Nanobody variants against the UPF0303 protein BamMC406_1480

The target was BamMC406_1480, a UPF0303 protein from Burkholderia ambifaria. The site consisted mainly of helices and loops, with a mix of aromatic, aliphatic and charged side chains.

Target sequence: MDIAHDLQSIGAQEQALVFPHFDPARAWALGNRMHALATARGHAIAIDIVTFGQPLFYAALAGATPDNADWVRRKRNVVAHFRRSSYAIGLRMQQAGASLADKHGLPLSDYSPHGGSFPLTVAGAGVIGSITASGLPQRADHEFVVEALCAELGQDYAALALARS

Starting nanobody: EVQLVESGGGVVQPGGSLRLSCAASGFRFSDYSMSWVRQAPGKGPEWVSWIGYYRGRTFYADSVKGRFTISRDNSKNTLYLQMNSLRPEDTALYYCARDDNPEKPTGIDYSSQGTLVTVSS

Folding the sequences together gives this model.
Amino acid sequence: MDIAHDLQSIGAQEQALVFPHFDPARAWALGNRMHALATARGHAIAIDIVTFGQPLFYAALAGATPDNADWVRRKRNVVAHFRRSSYAIGLRMQQAGASLADKHGLPLSDYSPHGGSFPLTVAGAGVIGSITASGLPQRADHEFVVEALCAELGQDYAALALARS
Amino acid sequence: EVQLVESGGGVVQPGGSLRLSCAASGFRFSDYSMSWVRQAPGKGPEWVSWIGYYRGRTFYADSVKGRFTISRDNSKNTLYLQMNSLRPEDTALYYCARDDNPEKPTGIDYSSQGTLVTVSS
């Protein structure tokens, strides 16, 4: 795993995966796409789509646990604070040799800089929320969200995917 | 580069104890879950135990519950497995492994080479 290369790839993902418009109907469509993909793959995850302050979609698939909901909350708080994916922030902390608590005063009880939450970005409006999956290894959680966004937005996932580890 | 180096294997009589250690380098140890996995002669890998990095969570295979204890010392970048009440069926090559899943033992992405534990009378 090459942290610098992964950060560059995540930057490209965040720039490319931008909605021209977003509303509750779009959130419902994306959430159902994610649910169908997770079901087809047998993923025991929780799926969450929010705009800041408003929940738009939540699903817990078979095998998901209450712990998944706590990880979802803490991951999306990182996106809300930094307006970057939770995986990018986690990789930056690893690269810096620092924790969010030490560098930013953000406790792990409320913030998880761990892959799986991705900024919900709308052209002309910026980051307005987050799309989160939790229950897989962190790289897989991150890539699951990216893959679903690629399908939803008509982007080529093979071109945007992180390098295989 | 990720490195995991285990030690503490050996030969022990049934009912005996051993403590395995696994020294980690090349990544921020305190941000990863860790597992022990074993492979008995002629068999496939069997997951043994897992320890998270948040809230001290642990999981154990049913075959070792009550006998084995996983622990970690983040200040020394070291993972441990205390194995008590050892049985002949515990004979195996034991690996430590890094796990990219913060919640459960399903994300092994790097494994060590292993240390042999032999339990025989």
């Amino acid at each position: 795993m090459d942290i610098a290369h992964d950060l560059q790839s995540i930057g490209a993902q965040e720039q490319a995966l931008v909605f021209p418009h977003f509303d509750p109907a779009r959130a419902w469509a994306l959430g159902n796409r994610m649910h169908a993909l997770a079901t087809a793959r047998g993923h025991a995850i929780a799926i969450d789509i929010v705009t800041f302050g408003q929940p738009l979609f939540y699903a817990a698939l078979a095998g998901a646990t209450p712990d998944n909901a706590d990880w979802v909350r803490r991951k999306r708080n990182v996106v809300a604070h930094f307006r970057r994916s939770s995986y990018a922030i986690g990789l930056r902390m690893q690269q810096a040799g620092a924790s969010l608590a030490d560098k930013h005063g953000l406790p792990l009880s409320d913030y998880s800089p761990h892959g799986g939450s991705f900024p919900l970005t709308v052209a002309g409006a910026g980051v307005i929320g987050s799309i989160t999956a939790s229950g897989l290894p962190q790289r897989a959680d991150h890539e699951f969200v990216v893959e679903a966004l690629c399908a939803e937005l008509g982007q080529d996932y093979a071109a945007l995917a992180l390098a295989r580890s | 580069e990720v490195q995991l180096v285990e030690s503490g294997g050996g030969v022990v009589q049934p009912g005996g104890s051993l403590r395995l250690s696994c020294a980690a380098s090349g990544f921020r140890f305190s941000d990863y879950s860790m597992s022990w996995v074993r492979q008995a002669p002629g068999k496939g890998p069997e997951w043994v135990s897992w320890i998270g990095y948040y809230r001290g969570r642990t999981f154990y295979a049913d075959s070792v519950k009550g006998r084995f204890t996983i622990s970690r010392d983040n200040s020394k970048n070291t993972l441990y497995l205390q194995m008590n009440s050892l049985r002949p069926e515990d004979t195996a090559l034991y690996y430590c492994a890094r796990d990219d899943n913060p919640e459960k033992p399903t994300g092994i992405d790097y494994s060590s080479q292993g240390t042999l534990v032999t339990v025989s009378s």

All structures here were predicted, and every binding outcome was computed from them rather than measured. Numbering is sequential along each chain and follows no antibody scheme.

In the starting model, binder Y53, Y54, P102 and E103 gathered around target W71. Binder R55 and R57 formed salt bridges with target D70 and D67, respectively, while binder D100 lay along target P137 to R139. Each trial was compared with the baseline, meaning the best design up to that point.

Trial 1, R28S, was predicted to bind probably worse, so the start remained the baseline. The arginine had rested against target A98 and hydrogen-bonded to the backbone of target G97, whereas serine held no consistent contact. It may have been too short to reach that loop.

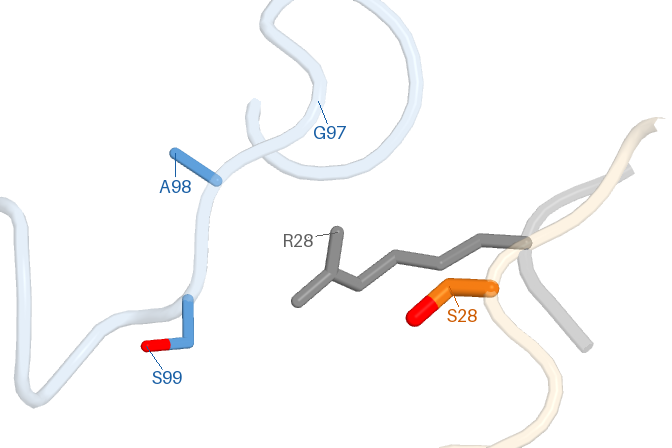
R28S is shown with the old side chain in gray, the new one in orange, and target G97, A98 and S99 in blue. Here and below, any dashes link polar atoms that lie close in one sampled model; only those that persist from model to model count as bonds in the text.

In trial 2, T106G was expected to help and became the baseline. Both threonine and glycine only grazed target P137. Elsewhere, binder E103 settled against target S134, while binder N101 and P102 lost contact with target L136 and H114, respectively. Glycine may have let the binder loop adjust, though the contacts did not clearly explain the gain.

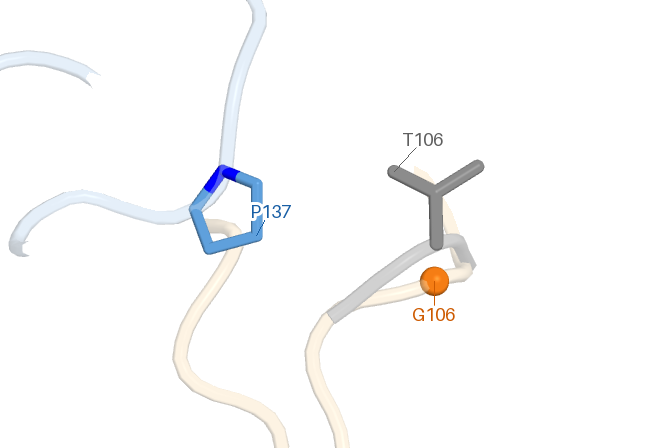
T106G is shown beside target P137.

Trial 3 tried P102G, which was predicted to bind more weakly and was dropped. Proline had leaned on target W71, while glycine made a backbone hydrogen bond to target H114. The pose shifted, and binder Y53 also came off W71. In this background, new contacts such as a salt bridge from binder R28 to target D102 apparently did not compensate.

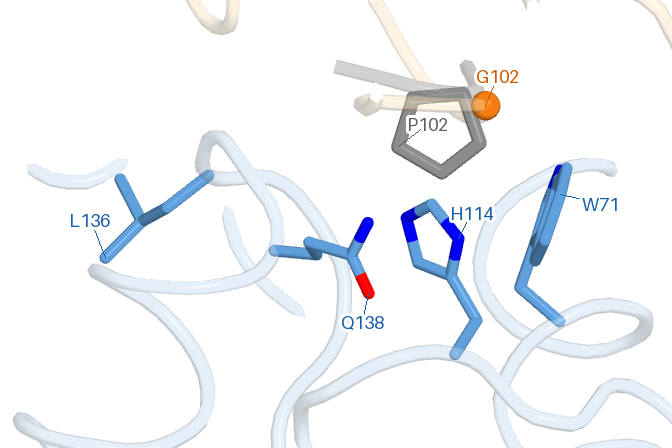
P102G is shown with target W71, H114, L136 and Q138.

The replacement in trial 4, R28A, was expected to hurt and was not kept. In the baseline, R28 lay against target A98 and S99, with its backbone hydrogen-bonded to target Q94. Alanine merely brushed A98, and binder D100, N101 and E103 also lost contacts. A methyl group presumably covered too little of the target loop.

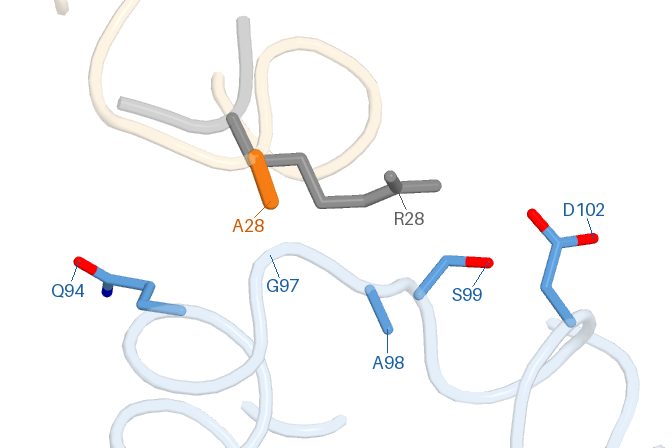
R28A is shown near target Q94, G97, A98 and S99.

With E103R in trial 5, the nanobody was predicted to bind far worse, so glutamate stayed. It had touched target W71 and S134 and hydrogen-bonded to target N68, S134 and the G135 backbone. The arginine variant could not be placed reliably. Although target D141 put a like charge near the glutamate, a longer, positive side chain that donates hydrogen bonds was likely a poor substitute for one that accepts them.

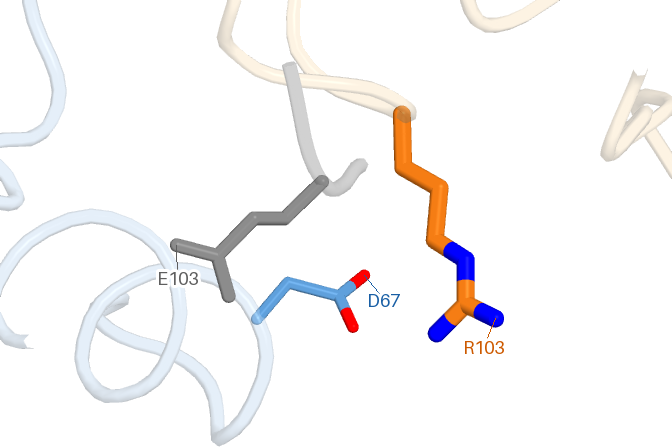
E103R is shown near target D67, with the old binder laid onto the new pose.

Trial 6, R28T, gave weaker predicted binding and left the baseline unchanged. Threonine hydrogen-bonded to the backbone of target A98 but lacked arginine's broader contact with A98 and S99. Binder D100, N101 and E103 suffered the same losses as with alanine. Taken with serine, these results suggested that reach mattered here.

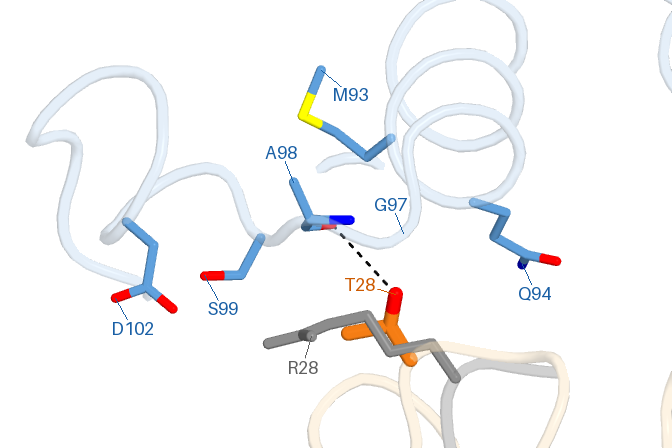
R28T is shown with target M93, Q94, G97, A98 and S99.

D31M, in trial 7, was predicted to bind slightly more tightly and was carried forward alongside T106G. Aspartate had hardly reached target Q94 and H114. Methionine nestled against target L108, P113 and H114, and its backbone hydrogen-bonded to H114. A flexible, nonpolar side chain plausibly suited the leucine and proline surface better than a short, charged one.

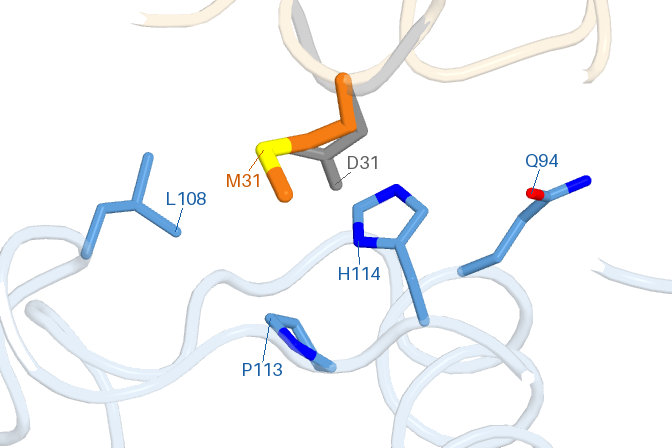
D31M is shown with target Q94, L108, P113 and H114.

Trial 8 repeated P102G, which this time was predicted to bind better and joined the baseline. Proline's contact with target W71 gave way to only a glancing approach to W71 and H114, which did not explain the improvement. The only sequence difference from trial 3 was binder M31. Perhaps it steadied the pose enough for a more flexible loop to become useful.

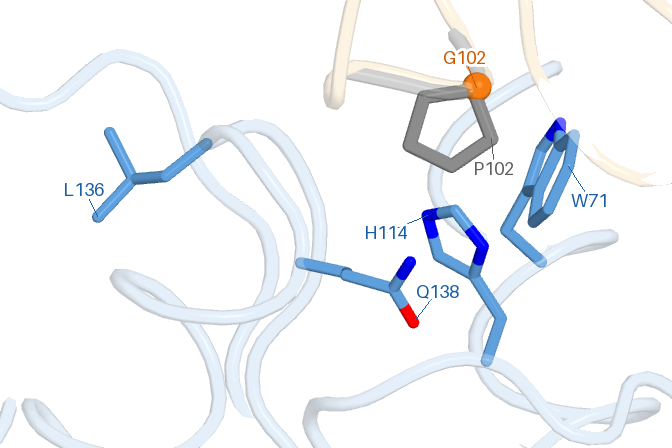
P102G is shown among target W71, H114, L136 and Q138.

In trial 9, G106E was expected to hurt greatly, and glycine was retained. It had only skimmed target P137, and the glutamate variant yielded no trustworthy pose to inspect. Since glycine had also outperformed threonine, the loop may have needed minimal bulk or unusual backbone freedom at this position.

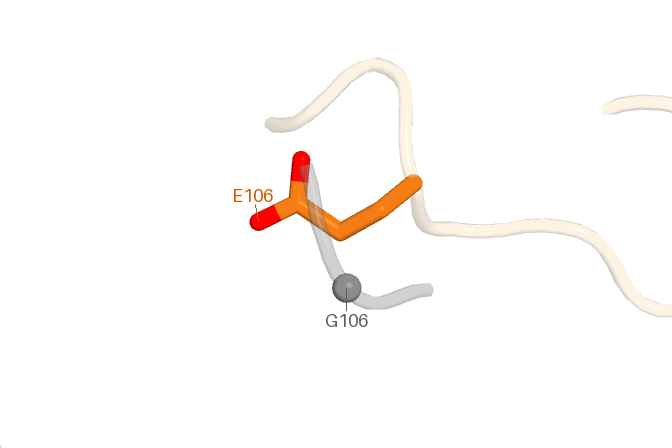
G106E is shown with no target residue close enough to be drawn.

Trial 10 introduced Y54V, which was predicted to bind far more weakly and was discarded. Tyrosine had spanned target W71, R74, L108 and S109. With valine, the binder's placement became uncertain. A short, branched side chain probably could not bridge those residues as a broad aromatic ring did.

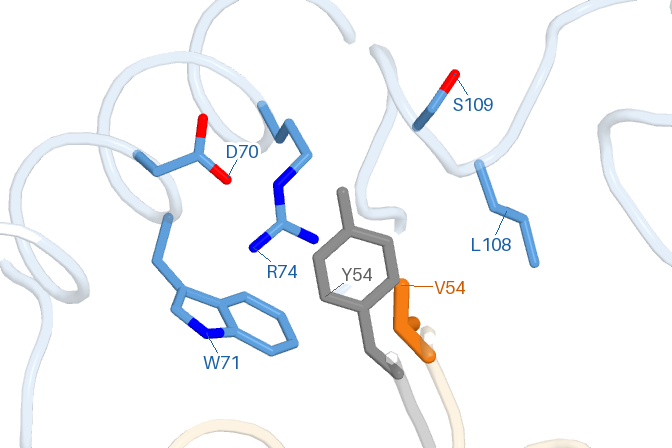
Y54V is shown with target D70, W71, R74, L108 and S109.

Y54W followed in trial 11 and was predicted to bind worse, leaving tyrosine in place. Tryptophan met the same target residues, but binder R28 drew away from target Q94 and G97, and binder M31 from target L108. The larger ring may have disturbed the neighboring fit, despite gains at binder N101 and K104.

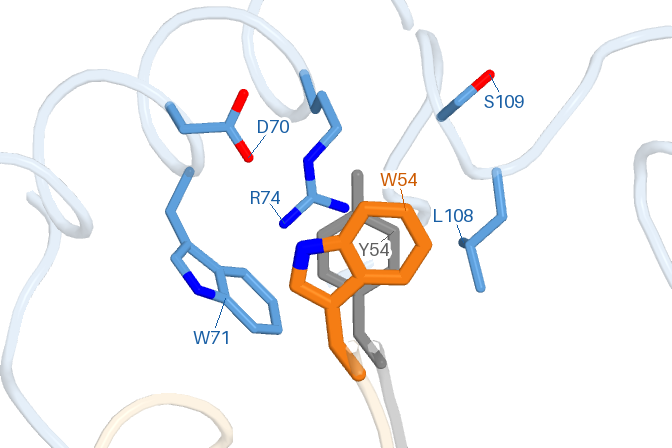
Y54W is shown beside target D70, W71, R74, L108 and S109.

For trial 12, M31I, predicted binding was far worse, and methionine stayed. Isoleucine kept contact with target L108 but exchanged target P113 for S99. Binder R28 gained a salt bridge to target D102 while losing contacts with target Q94 and G97 and its hydrogen bond to the A98 backbone. Hydrophobicity alone seemed insufficient, and methionine's unbranched length probably mattered.

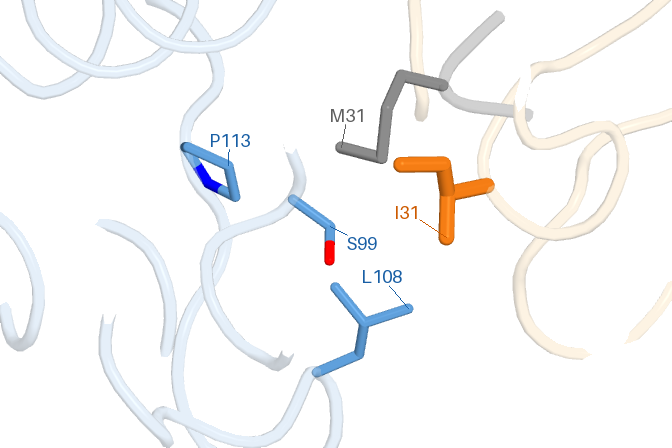
M31I is shown with target S99, L108 and P113.

Trial 13, Y54D, was expected to hurt severely and was set aside. No dependable pose emerged, so its contacts could not be compared. Aspartate might seem a partner for target R74, but it removed the ring that had also covered target W71 and L108, where burying a charge would likely be costly.

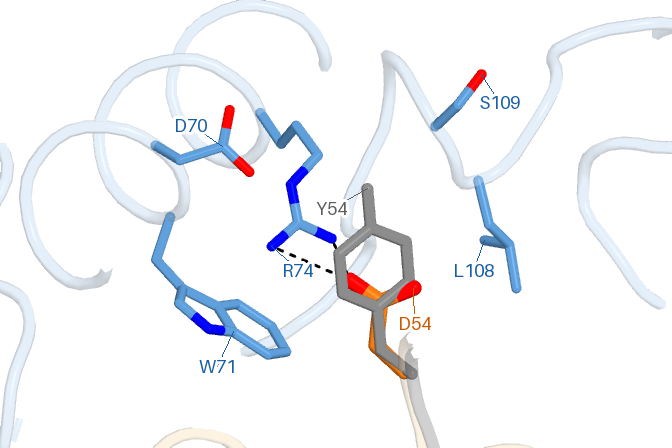
Y54D is shown near target D70, W71, R74, L108 and S109.

The R55V replacement in trial 14 was predicted to bind much more weakly, so the baseline stood. Arginine's salt bridge to target D70 disappeared, and valine found no lasting partner. Binder Y54 also lost target S109, and binder D100 lost target P137. The charge pair probably helped hold the surrounding interface in position.

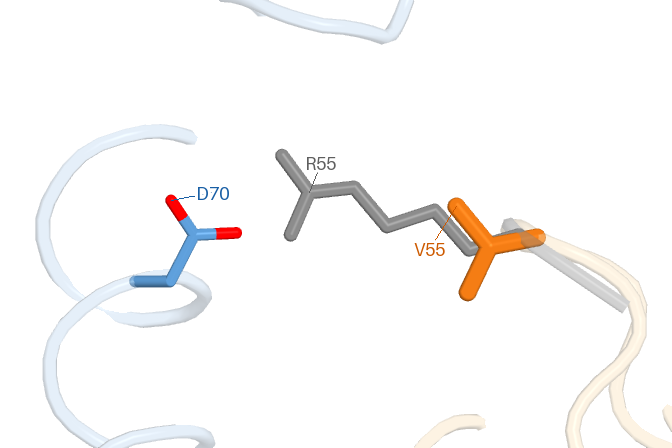
R55V is shown beside target D70.

The best design overall came from trial 8 and carried D31M, P102G and T106G. It was predicted to bind far better than the start, with a confidently modelled interface.

Final nanobody: EVQLVESGGGVVQPGGSLRLSCAASGFRFSMYSMSWVRQAPGKGPEWVSWIGYYRGRTFYADSVKGRFTISRDNSKNTLYLQMNSLRPEDTALYYCARDDNGEKPGGIDYSSQGTLVTVSS

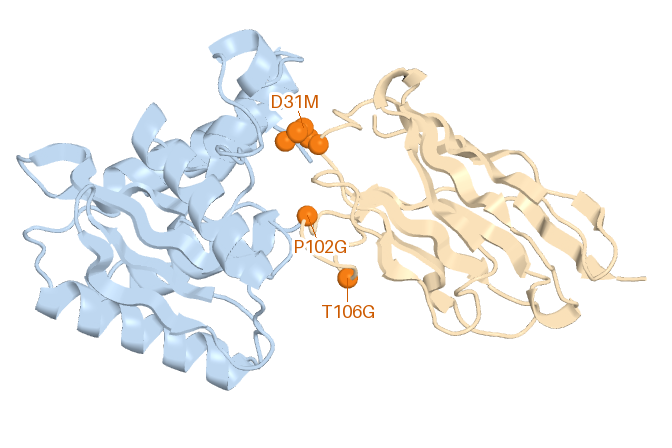
The final complex is shown with the target in pale blue, the binder in pale orange, and side chains that differ from the start as orange spheres.

Against this target, the predictions favored tyrosine at binder position 54 across target W71, R74 and L108, arginine at 55 opposite target D70, and glutamate at 103 for hydrogen bonds to target N68, S134 and G135. They also preferred a long arginine at binder position 28 and methionine at 31, the latter against target L108 and P113. Binder Y32, Y53, R57, D100 and N101 contributed contacts but were never varied. Glycine was favored at binder position 106, and at 102 only once M31 was present.

The binder replacements to avoid, by these predictions, were short side chains at 28, isoleucine at 31, smaller residues or tryptophan at 54, valine at 55, arginine at 103 and glutamate at 106.